# A nanobody against a Marinimicrobia HD domain-containing protein

A helix-borne phenylalanine, met by both the framework and CDR2 of a 116-residue nanobody, is the landmark of this site on the HD domain-containing protein of a Marinimicrobia bacterium. All structures and outcomes here are computed predictions, and none is an experimental measurement.

Target sequence: MKYLWENNKELVNQLQRESKLFHSSIHGFKHWRTVEKNGLYLSQFNGGDPLVISHFAYFHDCMRVNEHRDDGHGLRGGKYALKNKDILELNEHQLDLLYKACTGHTGGRNPSCDTIACCWDADRLDIIRVDAKPDLQWYNTDVARDMVIKNDFTPIDN

Starting nanobody: EVQLVESGGGLVQAGGSLRLSCAASGSIFSTSYVGWYRQAPGKQRVVVASIGSDGTAHYSNSVKGRFTISRDNAKNTVYLQMNSLKPEDTAVYYCWLKTRSGNQYWGQGTQVTVSS

Numbering runs sequentially along each chain and follows no antibody scheme. The landmark is target Phe45, a helical turn from Tyr41. The site also takes in a helix bearing Asp146 and Lys150, and the target's tail from Asp152 to Asn158. Each round mutates the incumbent, the best design so far, and is compared with it.

## CDR3 and the target's tail

Round 1 makes Lys98Ser in the binder's CDR3. The lysine lies against target Thr154 and Asp157 and hydrogen bonds to their backbone. Predicted affinity is far lower, and the starting design stays. The variant cannot be placed reliably on the target, probably because serine is too short to reach the backbone groups that lysine engages.

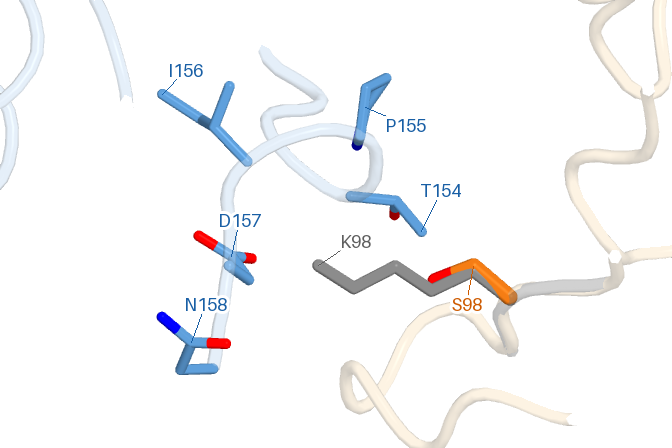
Lys98Ser laid onto the earlier pose, with the old side chain gray, the new one orange and target residues Thr154 to Asn158 blue. Each close-up shows one of several predicted models, with close polar atoms joined by dashes; some don't hold up in repeat predictions, and the text doesn't count them.

## CDR2 and the target's helices

Round 2 tries Ser50Asp in CDR2, where the serine only grazes target Tyr41 and Phe45. The mutation lowers predicted affinity and is dropped. No dependable binding geometry emerges. A short carboxylate may pay the cost of shedding water beside these rings without reaching a hydrogen bond partner.

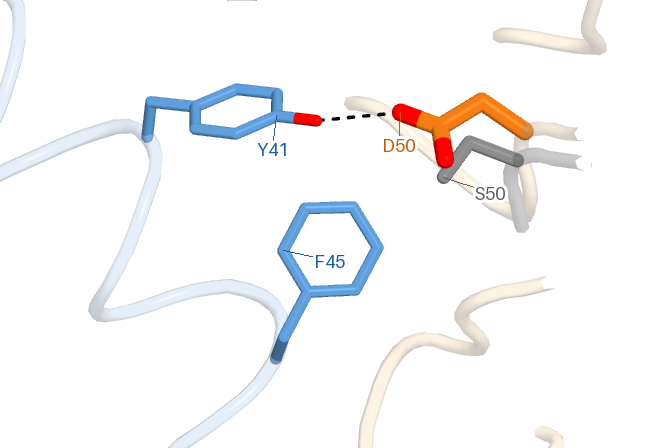
Ser50Asp beside target Tyr41 and Phe45.

In round 3, Asp54Ala replaces a CDR2 residue that forms a salt bridge with target Lys150. Predicted affinity falls sharply, so the aspartate stays. The variant's placement is uncertain, but a plausible cause is that a methyl group offers the lysine no polar partner.

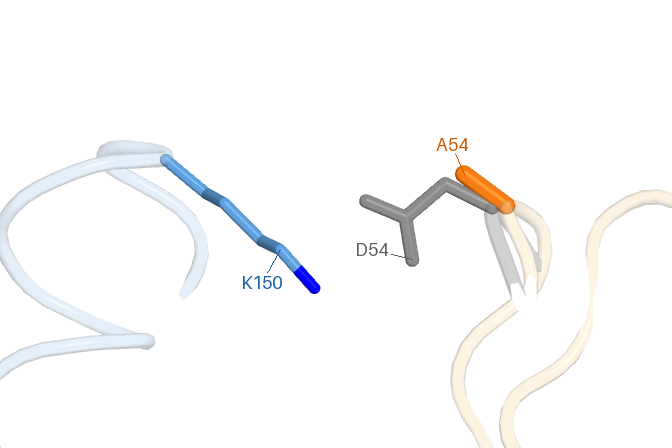
Asp54Ala laid onto the earlier pose, with target Lys150.

Round 4 brings His58Tyr. This CDR2 histidine rests on target Phe45, Val143 and Asp146, and hydrogen bonds to the aspartate. The result is a much lower predicted affinity, and the incumbent holds. With no well-defined complex to inspect, one inference is that the longer tyrosine cannot preserve both the fit and the hydrogen bond.

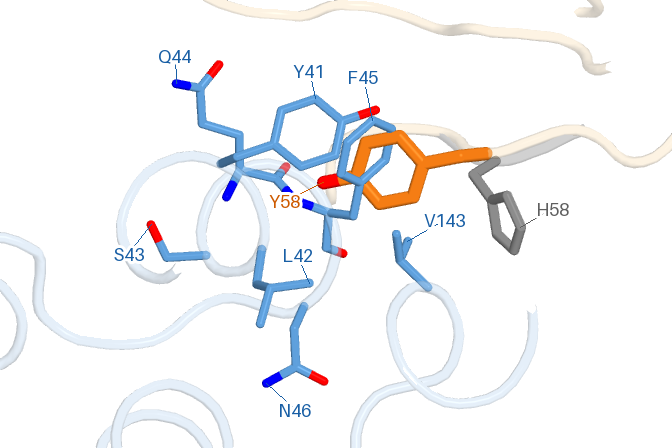
His58Tyr laid onto the earlier pose, with target Tyr41 to Asn46 and Val143.

Thr56Tyr, in round 5, changes a CDR2 threonine that hydrogen bonds to target Lys150. Predicted affinity is far below the incumbent's, and the mutation is discarded. The nanobody has no clear position on the target. A large ring may crowd the helix while carrying its hydroxyl beyond the lysine.

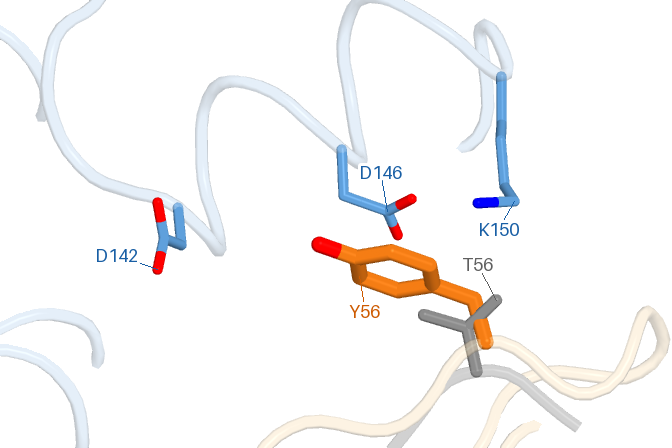
Thr56Tyr with target Asp142, Asp146 and Lys150.

Round 6 pairs His58Trp with Arg100Pro in CDR3. The histidine contacts target Phe45, Val143 and Asp146, while the arginine forms a salt bridge with target Asp152. Together they give a far lower predicted affinity, and neither is kept. The binding mode is unresolved. Tryptophan's bulk, the lost charge pair or proline's constraint on the loop could each contribute.

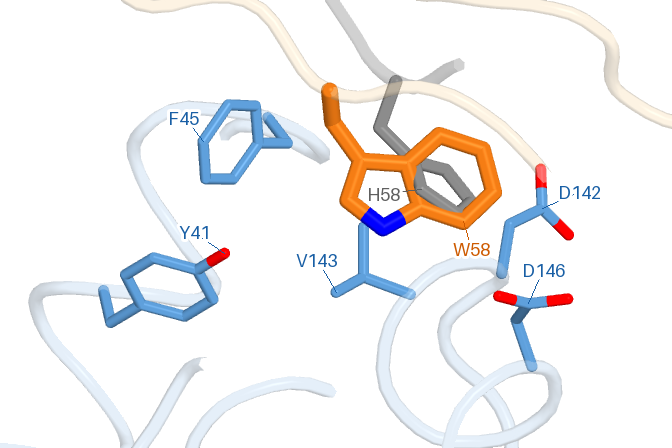
His58Trp among target Tyr41, Phe45, Asp142, Val143 and Asp146.

Round 7 makes Ser50Glu, at the serine that brushes target Tyr41 and Phe45. Predicted affinity is far higher, and this variant becomes the incumbent. Glu50 lies against both rings and hydrogen bonds to Tyr41, while binder Gln44 loses its packing against target Lys2. Glutamate has the same charge as aspartate, so its extra methylene probably makes the difference, adding contact and bringing the carboxylate within reach of the tyrosine hydroxyl.

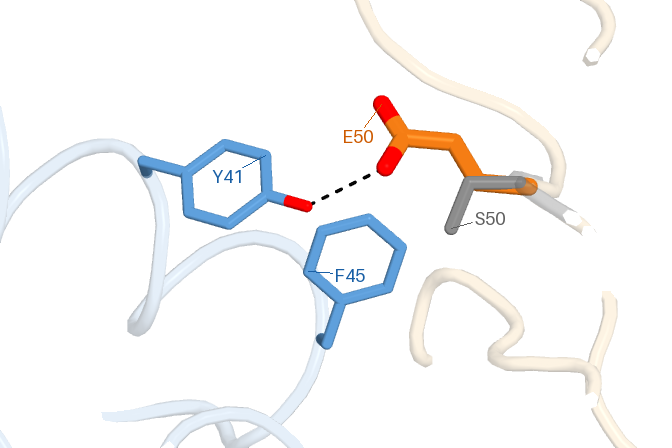
Ser50Glu beside target Tyr41 and Phe45.

With Glu50 in place, round 8 tests Asp54Ser. Here the aspartate both leans on target Lys150 and forms a salt bridge with it. Predicted affinity rises, and Ser54 is carried forward. The serine still touches the lysine and hydrogen bonds to it, so a negative charge is not required. A small polar group may supply what alanine lacks, although alanine is tested only without Glu50.

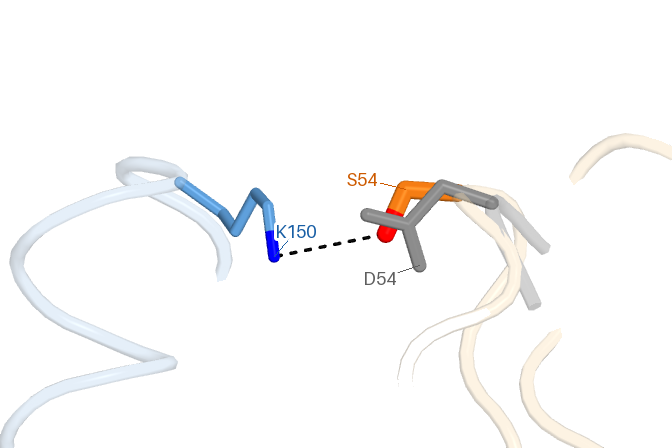
Asp54Ser next to target Lys150.

Round 9 introduces Glu50Leu, replacing the side chain that bonds to target Tyr41 and rests on both Tyr41 and Phe45. Predicted affinity drops steeply, and Glu50 remains. The nanobody adopts a different pose, in which leucine contacts only Phe45. This suggests that hydrophobic contact alone cannot replace the bond to Tyr41.

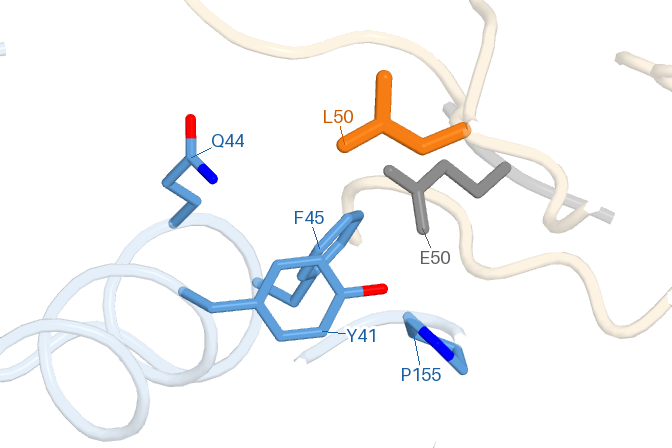
Glu50Leu with target Tyr41, Gln44, Phe45 and Pro155.

Round 10 combines Glu50Ser and Ser54Gly, at residues that hydrogen bond to target Tyr41 and Lys150 respectively. The pair has a much lower predicted affinity and is set aside. No trustworthy complex is obtained. Losing the glutamate's reach is a likely cause, and glycine may loosen CDR2, but this round cannot separate the effects.

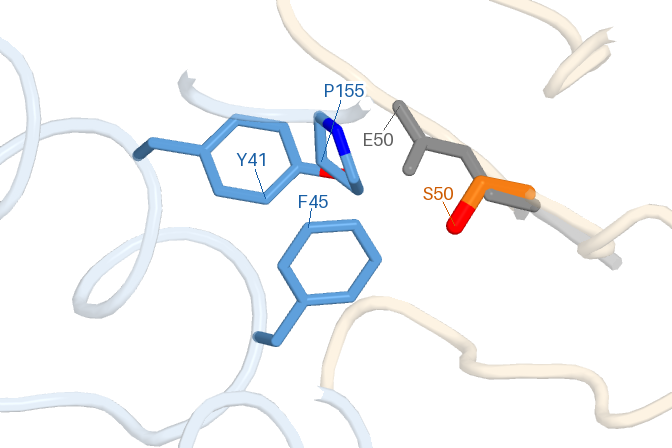
Glu50Ser with target Tyr41, Phe45 and Pro155.

## The CDR loops across the tail and helices

Round 11 joins Tyr33Val in CDR1 with Arg100Val in CDR3. In the incumbent, the tyrosine sits against target Thr154 and Pro155, and the arginine only skims Thr154. Predicted affinity is far lower, so both original residues stay. The variant finds no definite pose. Loss of the ring's packing is a reasonable explanation, though neither mutation is tested alone.

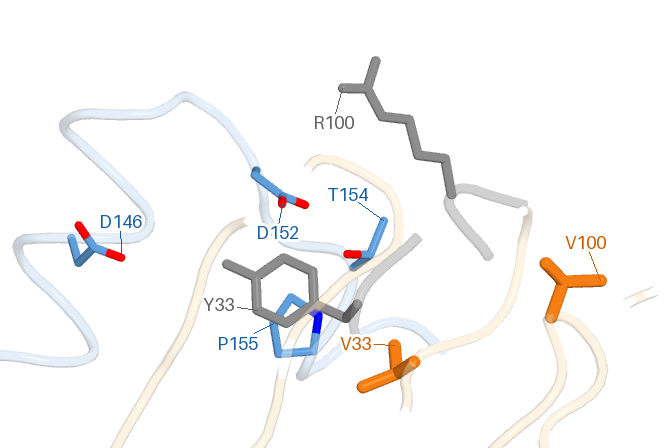
Tyr33Val and Arg100Val with target Asp146, Asp152, Thr154 and Pro155.

Round 12 makes Thr56Asn in CDR2 and Gly102Ser in CDR3. The threonine touches target Asp146 and hydrogen bonds to Lys150, while the glycine scarcely meets target Asn158. Higher predicted affinity makes this variant the incumbent. Asn56 contacts Asp146 and hydrogen bonds to it, and Ser102 settles against Asn158 and bonds to its backbone. Binder Ser54 loses its hydrogen bond to Lys150. The new bonds may outweigh those given up, but neither mutation can be credited separately.

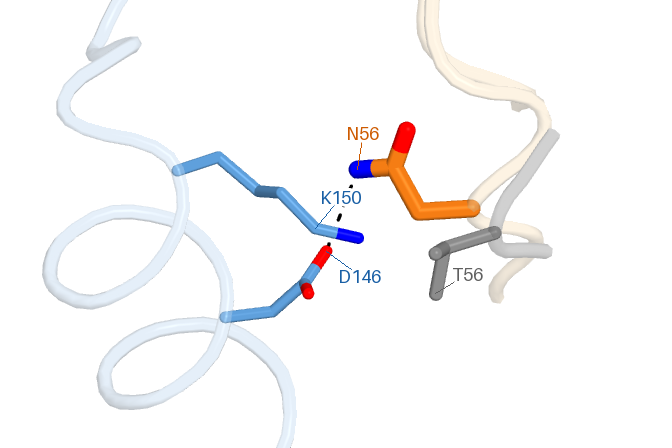
Thr56Asn with target Asp146 and Lys150.

Round 13 applies Glu50Ser alone, where the glutamate still bonds to target Tyr41 and lies against both aromatic rings. A far lower predicted affinity follows, leaving the incumbent in place. The variant's orientation is unclear. Evidently the changes at binder positions 54, 56 and 102 do not make the glutamate dispensable.

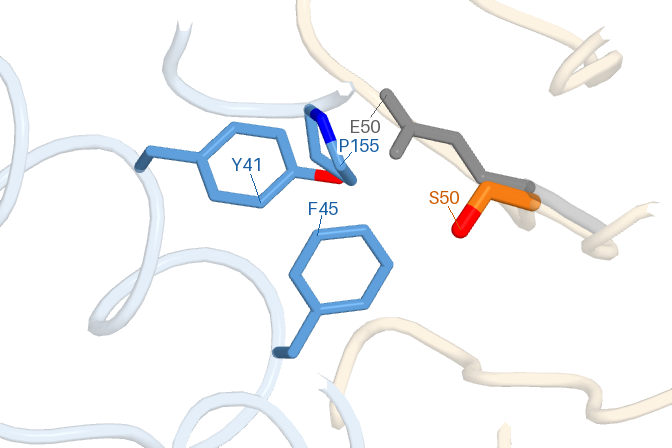
Glu50Ser beside target Tyr41, Phe45 and Pro155.

Ser101Asn, in round 14, alters a CDR3 residue with no persistent target contact. Predicted affinity is essentially unchanged, and the incumbent keeps its serine. Asparagine finds no lasting partner either, which probably explains the indifference.

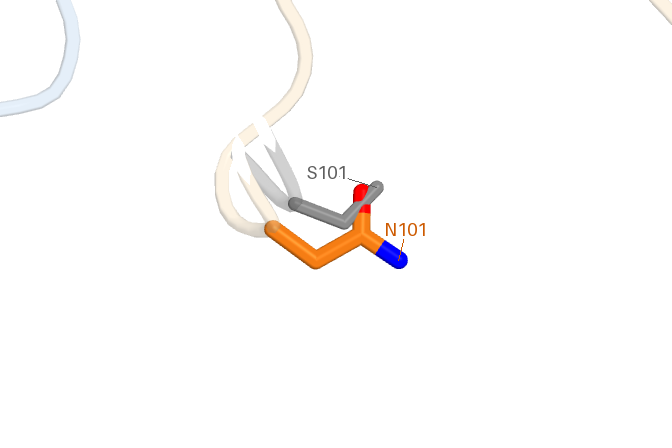
Ser101Asn, with no target residue near enough to be drawn.

Round 15 tries Lys98Leu. The lysine now hydrogen bonds to the backbone of target Thr154, Pro155 and Asp157, and rests against Thr154. Predicted affinity is much lower, and the lysine stays. The complex cannot be modelled with confidence. Leucine offers aliphatic bulk but no side-chain donor, so this result and the serine variant together suggest a need for both reach and hydrogen bonding.

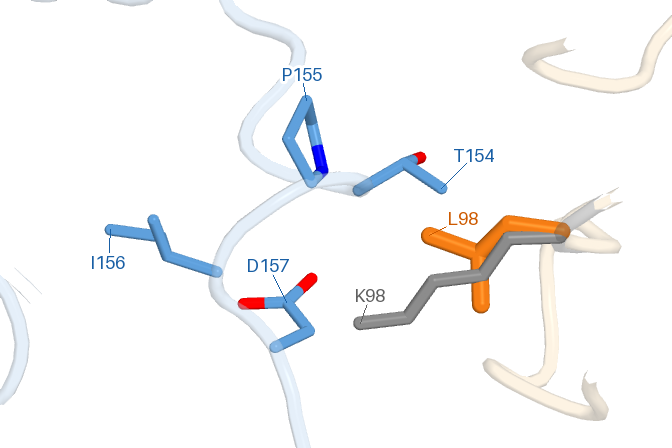
Lys98Leu laid onto the earlier pose, with target Thr154 to Asp157.

## The whole interface

The best design carries Ser50Glu, Asp54Ser, Thr56Asn and Gly102Ser. Its predicted affinity is far higher than that of the starting nanobody, and its interface is modelled with confidence.

Final nanobody: EVQLVESGGGLVQAGGSLRLSCAASGSIFSTSYVGWYRQAPGKQRVVVAEIGSSGNAHYSNSVKGRFTISRDNAKNTVYLQMNSLKPEDTAVYYCWLKTRSSNQYWGQGTQVTVSS

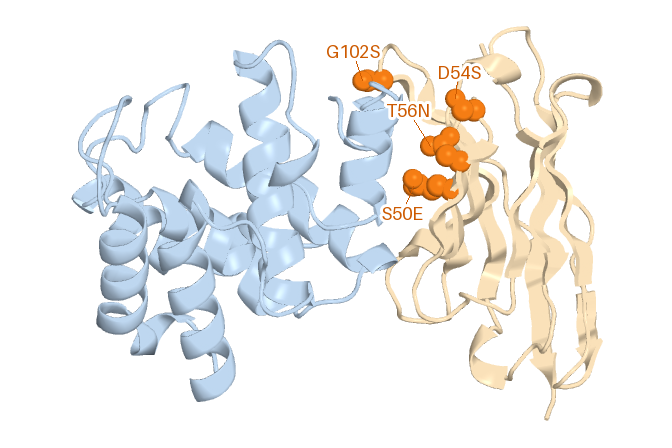
The final complex, with the target pale blue, the binder pale orange and side chains that differ from the start as orange spheres.

Around target Tyr41 and Phe45, the predictions favor glutamate at binder position 50, long enough to meet both rings and accept a hydrogen bond from the tyrosine. Binder His58 spans target Phe45 and the Asp146 helix, while framework Val47 and Lys64 add contacts whose importance is untested. At the target's tail, the predictions favor a long hydrogen bond donor, binder Lys98, and probably the ring of binder Tyr33 against target Thr154 and Pro155.

Compact polar side chains appear to suit the surrounding positions: serine at 54 against target Lys150 and, as a jointly tested pair, asparagine at 56 for target Asp146 and serine at 102 for target Asn158. Position 101 tolerates serine or asparagine.

The predictions disfavor serine, aspartate or leucine at 50, alanine at 54, tyrosine at 56, a ring larger than histidine at 58, and serine or leucine at 98. Overall they favor polar groups presented at the length their partners require over added bulk or hydrophobicity.